The starting design was a 72-residue helical minibinder that laid its first two helices against the target, a thioredoxin domain-containing protein from Alphaproteobacteria. Every structure and binding outcome here was computed, not measured.

Target sequence: MKRRDFLALTAAGIAVPSLSAAMPLAYKPGLVQEHLDAGETVFLDFKASWCSTCAAQDRVLQKLKAANPAYERVITFVDVDWDTYRKAQFTARLRIPRRSTLVVLKGDDEIGRLVAETREDRIRDLLDAALAAASA

Starting design: QPSEEDLEEDMDMFRELVMAMQMGNLAQGIAMLKEFRRRGLDEVLEAMIRANLSPEEAREMREFIAELRRLA

Here is the predicted structure of the unmutated complex.
Amino acid sequence: MKRRDFLALTAAGIAVPSLSAAMPLAYKPGLVQEHLDAGETVFLDFKASWCSTCAAQDRVLQKLKAANPAYERVITFVDVDWDTYRKAQFTARLRIPRRSTLVVLKGDDEIGRLVAETREDRIRDLLDAALAAASA
Amino acid sequence: QPSEEDLEEDMDMFRELVMAMQMGNLAQGIAMLKEFRRRGLDEVLEAMIRANLSPEEAREMREFIAELRRLA
Repeated sequence: MKRRDFLALTAAGIAVPSLSAAMPLAYKPGLVQEHLDAGETVFLDFKASWCSTCAAQDRVLQKLKAANPAYERVITFVDVDWDTYRKAQFTARLRIPRRSTLVVLKGDDEIGRLVAETREDRIRDLLDAALAAASA
Repeated sequence: QPSEEDLEEDMDMFRELVMAMQMGNLAQGIAMLKEFRRRGLDEVLEAMIRANLSPEEAREMREFIAELRRLA
């Protein structure tokens, strides 16, 4: 049975513009630890819908993911809603100072982070660090 | 009592709303008004308009907010 046959059944009645694109997971308590325990490298995006810096970061991330599909194949992307989780224990334990913070985790380690950074080369460096960690 | 961190966050949200007005970004403006409402900050928003904008800018902001409410 061909792998593509299973995906056709899920497209009916759902307005998902690109089924081939990996959508980030929506953070909920316990989600990140579950994926870390499974040995995955997790890329966290702390963002709010009203945050212009967050929107700029997301445009850069979309561009970089389109240019290198390996990122989405081997990195688990998780969006953390700032308005819901800014005061949560998870956010406090990671010492997230504000929305527009990008963080990469693997195992018990933090691989890197960027705070309010929108420059493409800096975000690429973080993605490349995550890719290297995921491939190790 | 709101913490200093909460007051800084409120001011950051206000600055984003001013930017949305200046750029004509209706979607961002709608999202921001919804979040101000969800946090119970409608009166705080009015106080920020009075405290931080000139009378002309305040008129423009109130017109912008009125338009956003009609669209939402």

The binder's Glu9, Met13, Glu16, Met32 and Glu35 gathered around Trp50, on a target loop. Nearby, its Asp6 formed salt bridges with target Arg86 and Lys87, its Glu9 and Asp12 with target Arg99, and its Arg39 with target Asp83. Each new design was made from the best so far, called the template.

## Design 1: Met32Val, Leu41Ala, Asn52Gln

Met32, on helix 2, rested against target Trp50, while Leu41 and Asn52, on helix 3, made no lasting target contact. With these changes included, the binder was predicted to far outbind the start, and it became the template.

Val32 still touched Trp50, and binder Glu16 now also reached target Cys51. A compact valine may let the helices settle around the tryptophan, though the three changes cannot be credited separately.

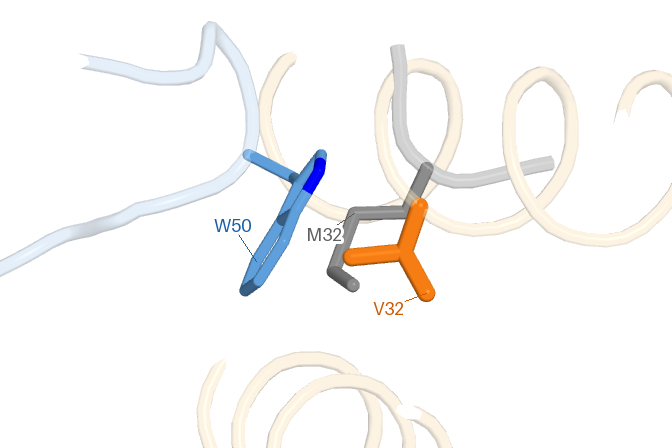
Met32Val beside target Trp50, with the old side chain gray, the new one orange and the target blue. Dashes in these pictures mark polar contacts in a single prediction; the text counts only contacts that most of the models share.

## Design 2: Glu9Asp, Ala31Arg

Glu9, on helix 1, hydrogen-bonded to target Trp82, touched Arg86 and paired with Arg99; Ala31, on helix 2, touched target Trp50. The predicted effect on binding was strongly unfavorable.

Asp9 kept the hydrogen bond and touched Trp50, but swapped Arg99 for Arg86 as its salt-bridge partner and sat near the target's negative Asp83. Arg31 met target Ser49 instead of Trp50. Either the shorter acid or the bulky arginine could be responsible.

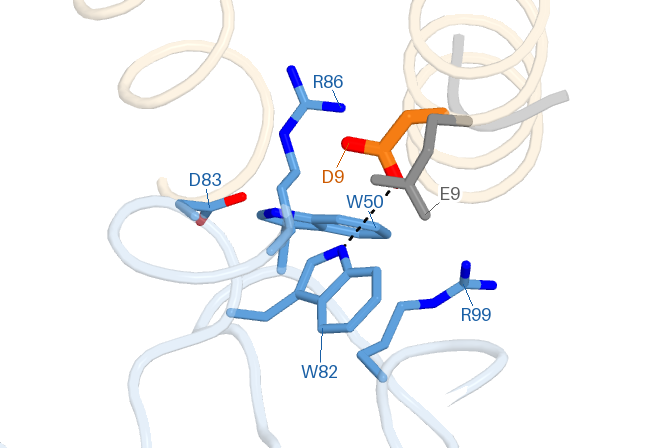
Glu9Asp among target Trp50, Trp82, Asp83, Arg86 and Arg99.

## Design 3: Lys34Arg

Lys34, on helix 2, had no regular partner on the target. The computed call was that binding stayed about flat, so the template was kept. Arg34 found no partner either and preserved the charge, which probably explains the result.

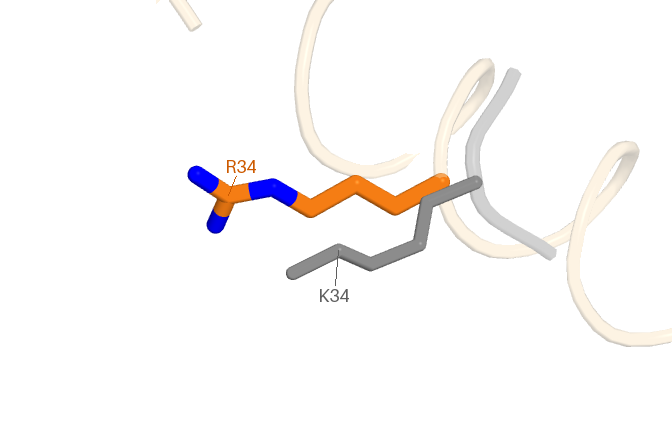
Lys34Arg, with no target residue close enough to draw.

## Design 4: Arg15Thr, Glu35Arg, Met48Leu

Glu35, on helix 2, lay against target Trp50 and Asp83; Arg15 and Met48 were outside the interface. Checked in silico, this looked like a major downgrade.

No reliable bound arrangement emerged. Arginine near Asp83 sounds attractive, but it may have crowded Trp50, or the other changes may have unsettled the binder.

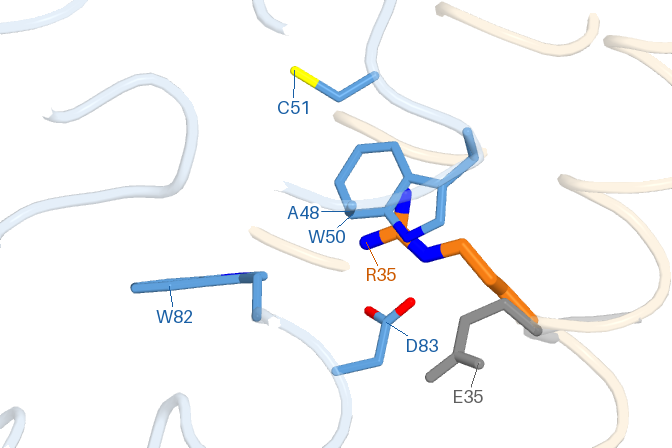
Glu35Arg laid onto the template's pose, near target Trp50, Trp82 and Asp83.

## Design 5: Glu16Asp, Leu26Ile, Gln28Arg

Glu16, on helix 1, touched target Trp50, Cys51 and Ser52, hydrogen-bonding to the serine's backbone and side chain. Gln28 grazed target Trp50 and Ser52, and Leu26 had no steady contact. The model suggested far lower affinity than before.

The binder could not be placed with confidence. Aspartate may be too short to reach Ser52, although the other changes could have contributed.

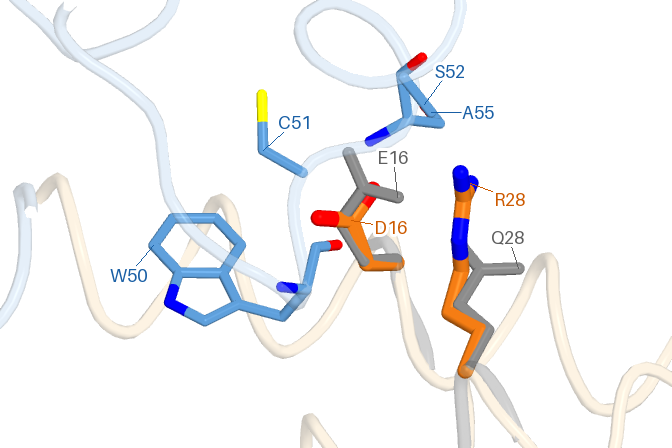
Glu16Asp and Gln28Arg laid onto the template's pose, near target Trp50, Cys51 and Ser52.

## Design 6: Arg15Asp, Ala31Arg

Arg15 made no lasting contact, while Ala31 sat against target Trp50. Carrying this pair, the binder was expected to fall far short of the template.

Its placement was uncertain. Design 2 also contained Ala31Arg, hinting that a long, charged side chain fits poorly here, though neither design isolated it.

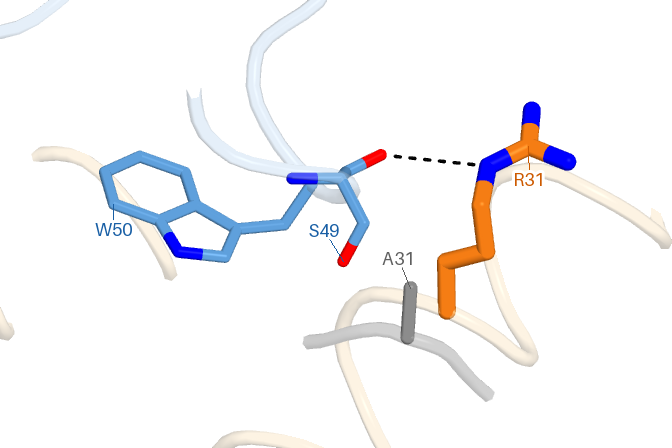
Ala31Arg beside target Ser49 and Trp50.

## Design 7: Phe36Met

Phe36, on helix 2, did not consistently touch the target. The computed effect on binding was favorable, and Met36 joined the template.

Methionine made no steady contact either, so the contacts do not explain the gain. Its flexibility might ease packing within the binder.

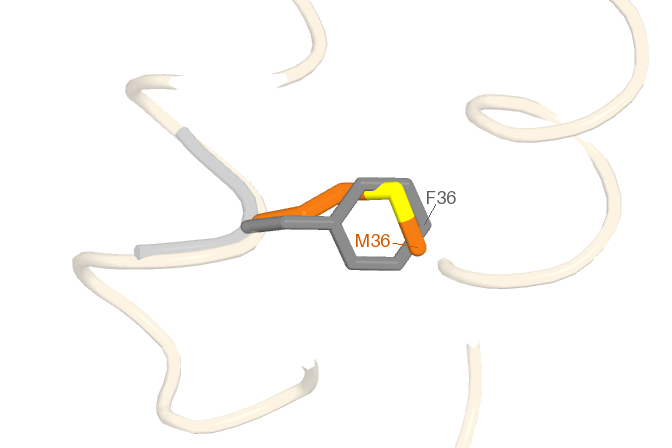
Phe36Met, with no target residue within drawing range.

## Design 8: Glu8Arg, Asp10Tyr

Glu8 and Asp10 flanked Glu9 on helix 1 without engaging the target. The prediction was that binding went up, and both changes were carried forward.

Neither new residue gained a target partner, but Glu9 now rested against target Trp50. Removing two negative charges from an acidic stretch may have steadied the helix.

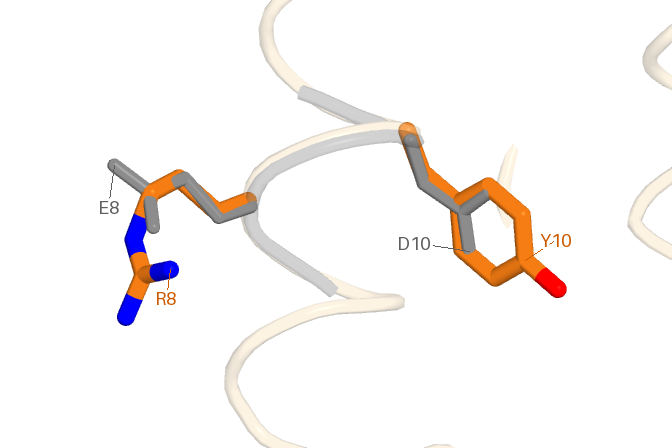
Glu8Arg and Asp10Tyr, with no target residue near enough to show.

## Design 9: Glu9Phe, Arg39Asp

Glu9 engaged target Trp50, Trp82 and Arg99, while Arg39, on helix 2, paired with target Asp83 and leaned on Arg86. A computational check pointed to a severe downgrade.

No dependable pose was found. Phenylalanine cannot make glutamate's polar bonds, and Asp39 would face another acid, so both changes plausibly hurt.

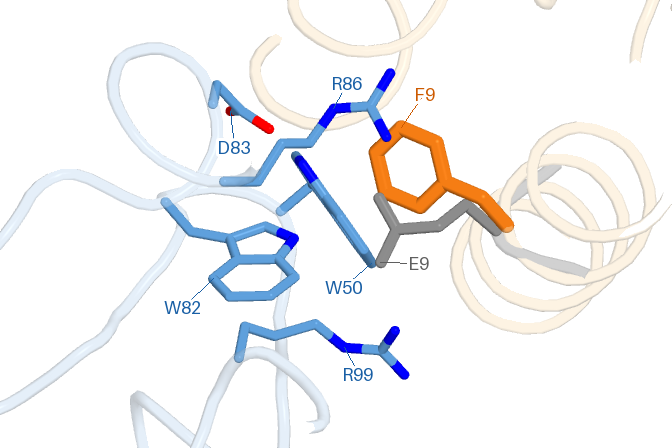
Glu9Phe laid onto the template's pose, near target Trp50, Trp82 and Arg99.

## Design 10: Asp12Tyr, Ala31Met, Val32Gln

Asp12, on helix 1, paired with target Arg99. Ala31 touched target Ser49 and, along with Val32, Trp50. Modelled affinity ended up far below the template's.

The binding geometry was unresolved. A lost salt bridge, extra bulk and a polar amide against the tryptophan ring are all possible causes.

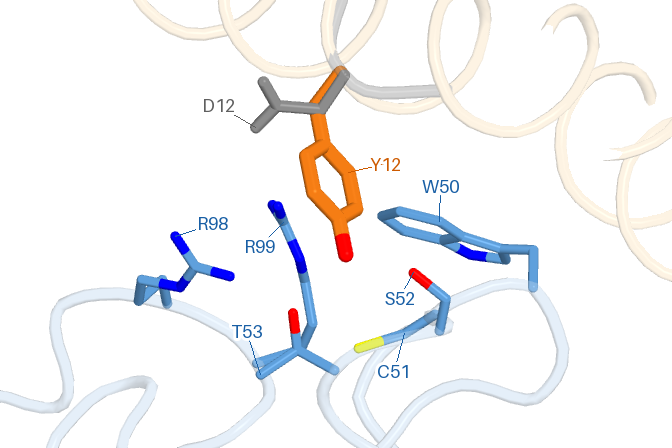
Asp12Tyr laid onto the template's pose, near target Trp50, Arg98 and Arg99.

## Design 11: Gln28Ser

Gln28, on helix 2, only brushed target Trp50 and Ser52. With serine there, the binder was predicted to underperform the template.

Ser28 made no lasting contact, suggesting that even the longer glutamine's light touch on this loop was useful.

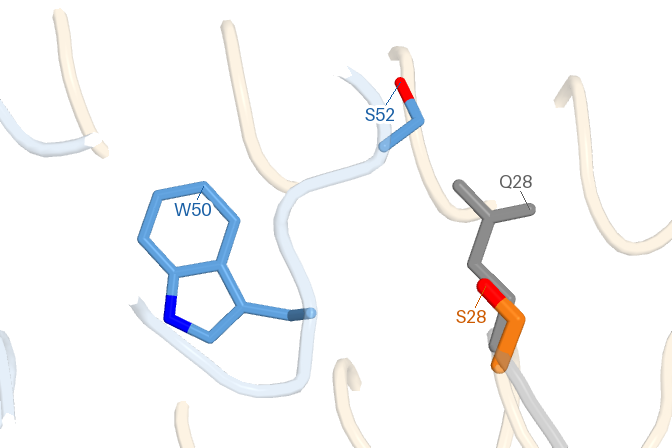
Gln28Ser near target Trp50 and Ser52.

## Design 12: Glu16Met, Val32Phe

Glu16 hydrogen-bonded to target Ser52, and Val32 nestled against target Trp50. The modelled effect on binding was very unfavorable.

The complex had no trustworthy arrangement. Methionine cannot reproduce those hydrogen bonds, and phenylalanine may overfill the space beside Trp50.

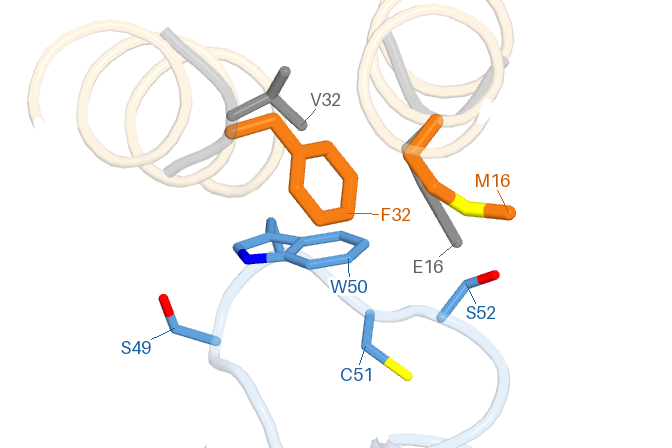
Glu16Met and Val32Phe laid onto the template's pose, near target Trp50, Cys51 and Ser52.

## Design 13: Met13Tyr

Met13, on helix 1, lay against target Trp50. The call here was that predicted binding went sharply down.

This change alone left the pose in doubt. A rigid tyrosine ring probably cannot mold itself to the tryptophan as methionine can.

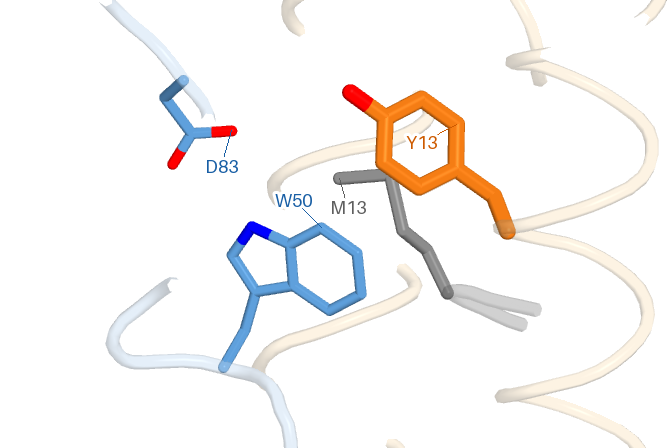
Met13Tyr near target Trp50 and Asp83.

## Design 14: Met19Ser, Gln28Tyr

Met19, on helix 1, skimmed target Ser52, and Gln28 lightly met target Trp50 and Ser52. In silico, the pair looked like a large step backward.

No convincing placement emerged. Tyrosine may crowd the loop, or serine may weaken helix 1.

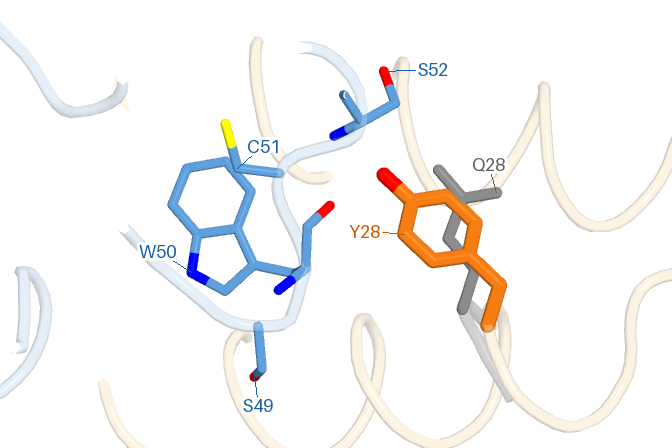
Gln28Tyr laid onto the template's pose, near target Trp50 and Ser52.

## Design 15: Met13Arg

Met13 offered target Trp50 a nonpolar surface. The model suggested that arginine left affinity much lower than before.

Again the pose was unreliable. Since both tyrosine and arginine fared poorly, this spot seems to need a nonpolar side chain of moderate size.

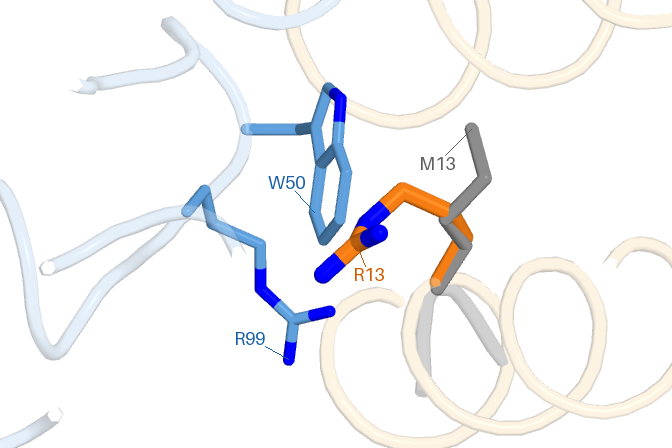
Met13Arg laid onto the template's pose, near target Trp50 and Arg99.

## Design 16: Asp12Gln, Glu16Lys

Asp12 paired with target Arg99, while Glu16 held the target loop at Ser52. With both replaced, the binder was expected to trail the template by a wide margin.

Its position could not be pinned down. Glutamine lacks the charge for a salt bridge, and lysine's charged tip cannot accept hydrogen bonds, so both attachments were probably weakened.

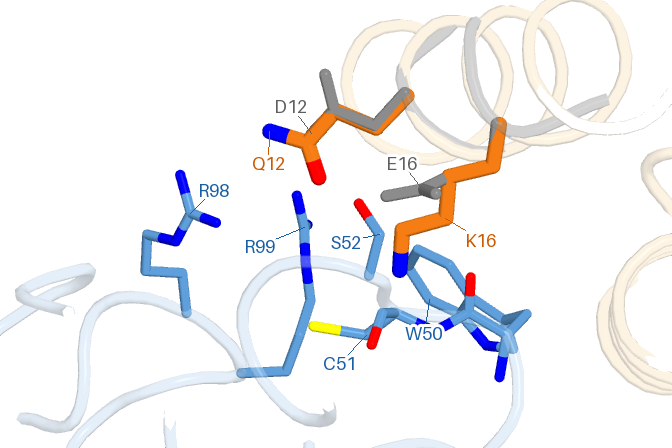
Glu16Lys and Asp12Gln laid onto the template's pose, near target Trp50, Ser52 and Arg99.

## Design 17: Glu35Lys

Glu35 touched target Trp50 and sat close to the like-charged Asp83. Reversing its charge had a strongly unfavorable predicted effect.

There was no clear pose to explain why. Glu35 may help position the binder's own Arg38 and Arg39, which a positive residue would repel. That would also fit Design 4.

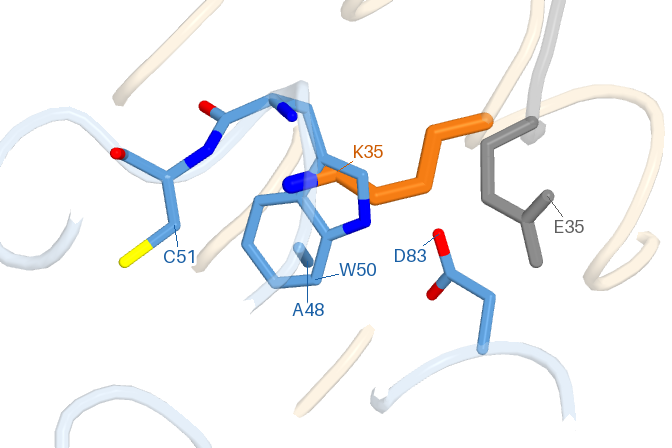
Glu35Lys laid onto the template's pose, near target Trp50 and Asp83.

## Design 18: Glu35Trp, Arg39His

Glu35 and Arg39 both met target Asp83, the arginine through a salt bridge. The computed verdict was that binding dropped steeply.

The bound arrangement was doubtful. Tryptophan may be too large beside target Trp50, and the shorter, mostly neutral histidine would likely lose the salt bridge.

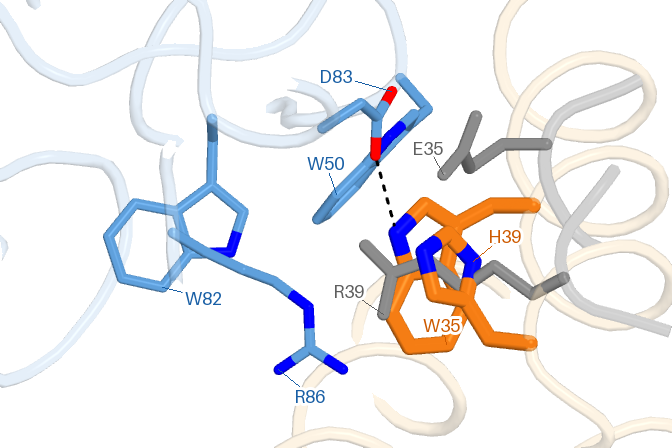
Glu35Trp and Arg39His near target Trp50, Asp83 and Arg86.

## Design 19: Asp12Gln, Gln28Glu, Ala31Arg

Asp12 paired with target Arg99, Gln28 grazed the target's Trp50 loop, and Ala31 rested against it. Checked computationally, the trio looked like a substantial downgrade.

No secure placement was found. Asp12Gln and Ala31Arg had each appeared in earlier large losses, making them suspects, but neither was tested alone.

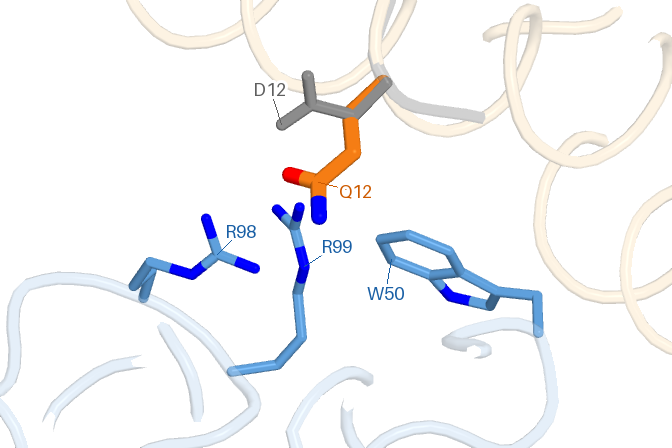
Asp12Gln laid onto the template's pose, near target Trp50, Arg98 and Arg99.

## What this target wants

The best overall was Design 8, carrying Glu8Arg, Asp10Tyr, Met32Val, Phe36Met, Leu41Ala and Asn52Gln. It was predicted to bind far better than the start, with a confidently modelled interface.

Final design: QPSEEDLREYMDMFRELVMAMQMGNLAQGIAVLKEMRRRGADEVLEAMIRAQLSPEEAREMREFIAELRRLA

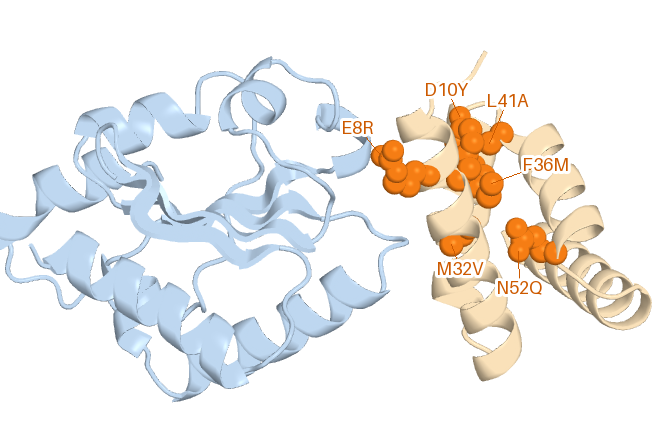
The final complex, with the target pale blue, the binder pale orange and side chains that differ from the start as orange spheres.

The predictions favor a snug, nonpolar seat for target Trp50, built from binder Met13, Ala31 and Val32. Around it, they favor acids on helix 1: Asp6 for target Arg86 and Lys87, Glu9 for Trp82 and Arg99, Asp12 for Arg99, and Glu16 for Ser52. On helix 2, they favor keeping Gln28 and Glu35, with Arg38 and Arg39 holding the backbone and side chain of target Asp83. Asp6 and Arg38 were never varied, and several others changed only in combination.

Apart from Met32Val, the retained changes lay outside the interface, so supporting positions look like the best place to explore. The predictions argue against bulky or charged replacements in the Trp50 seat, against shortening or removing the contacting acids, and against making position 35 positive simply because a target acid is nearby.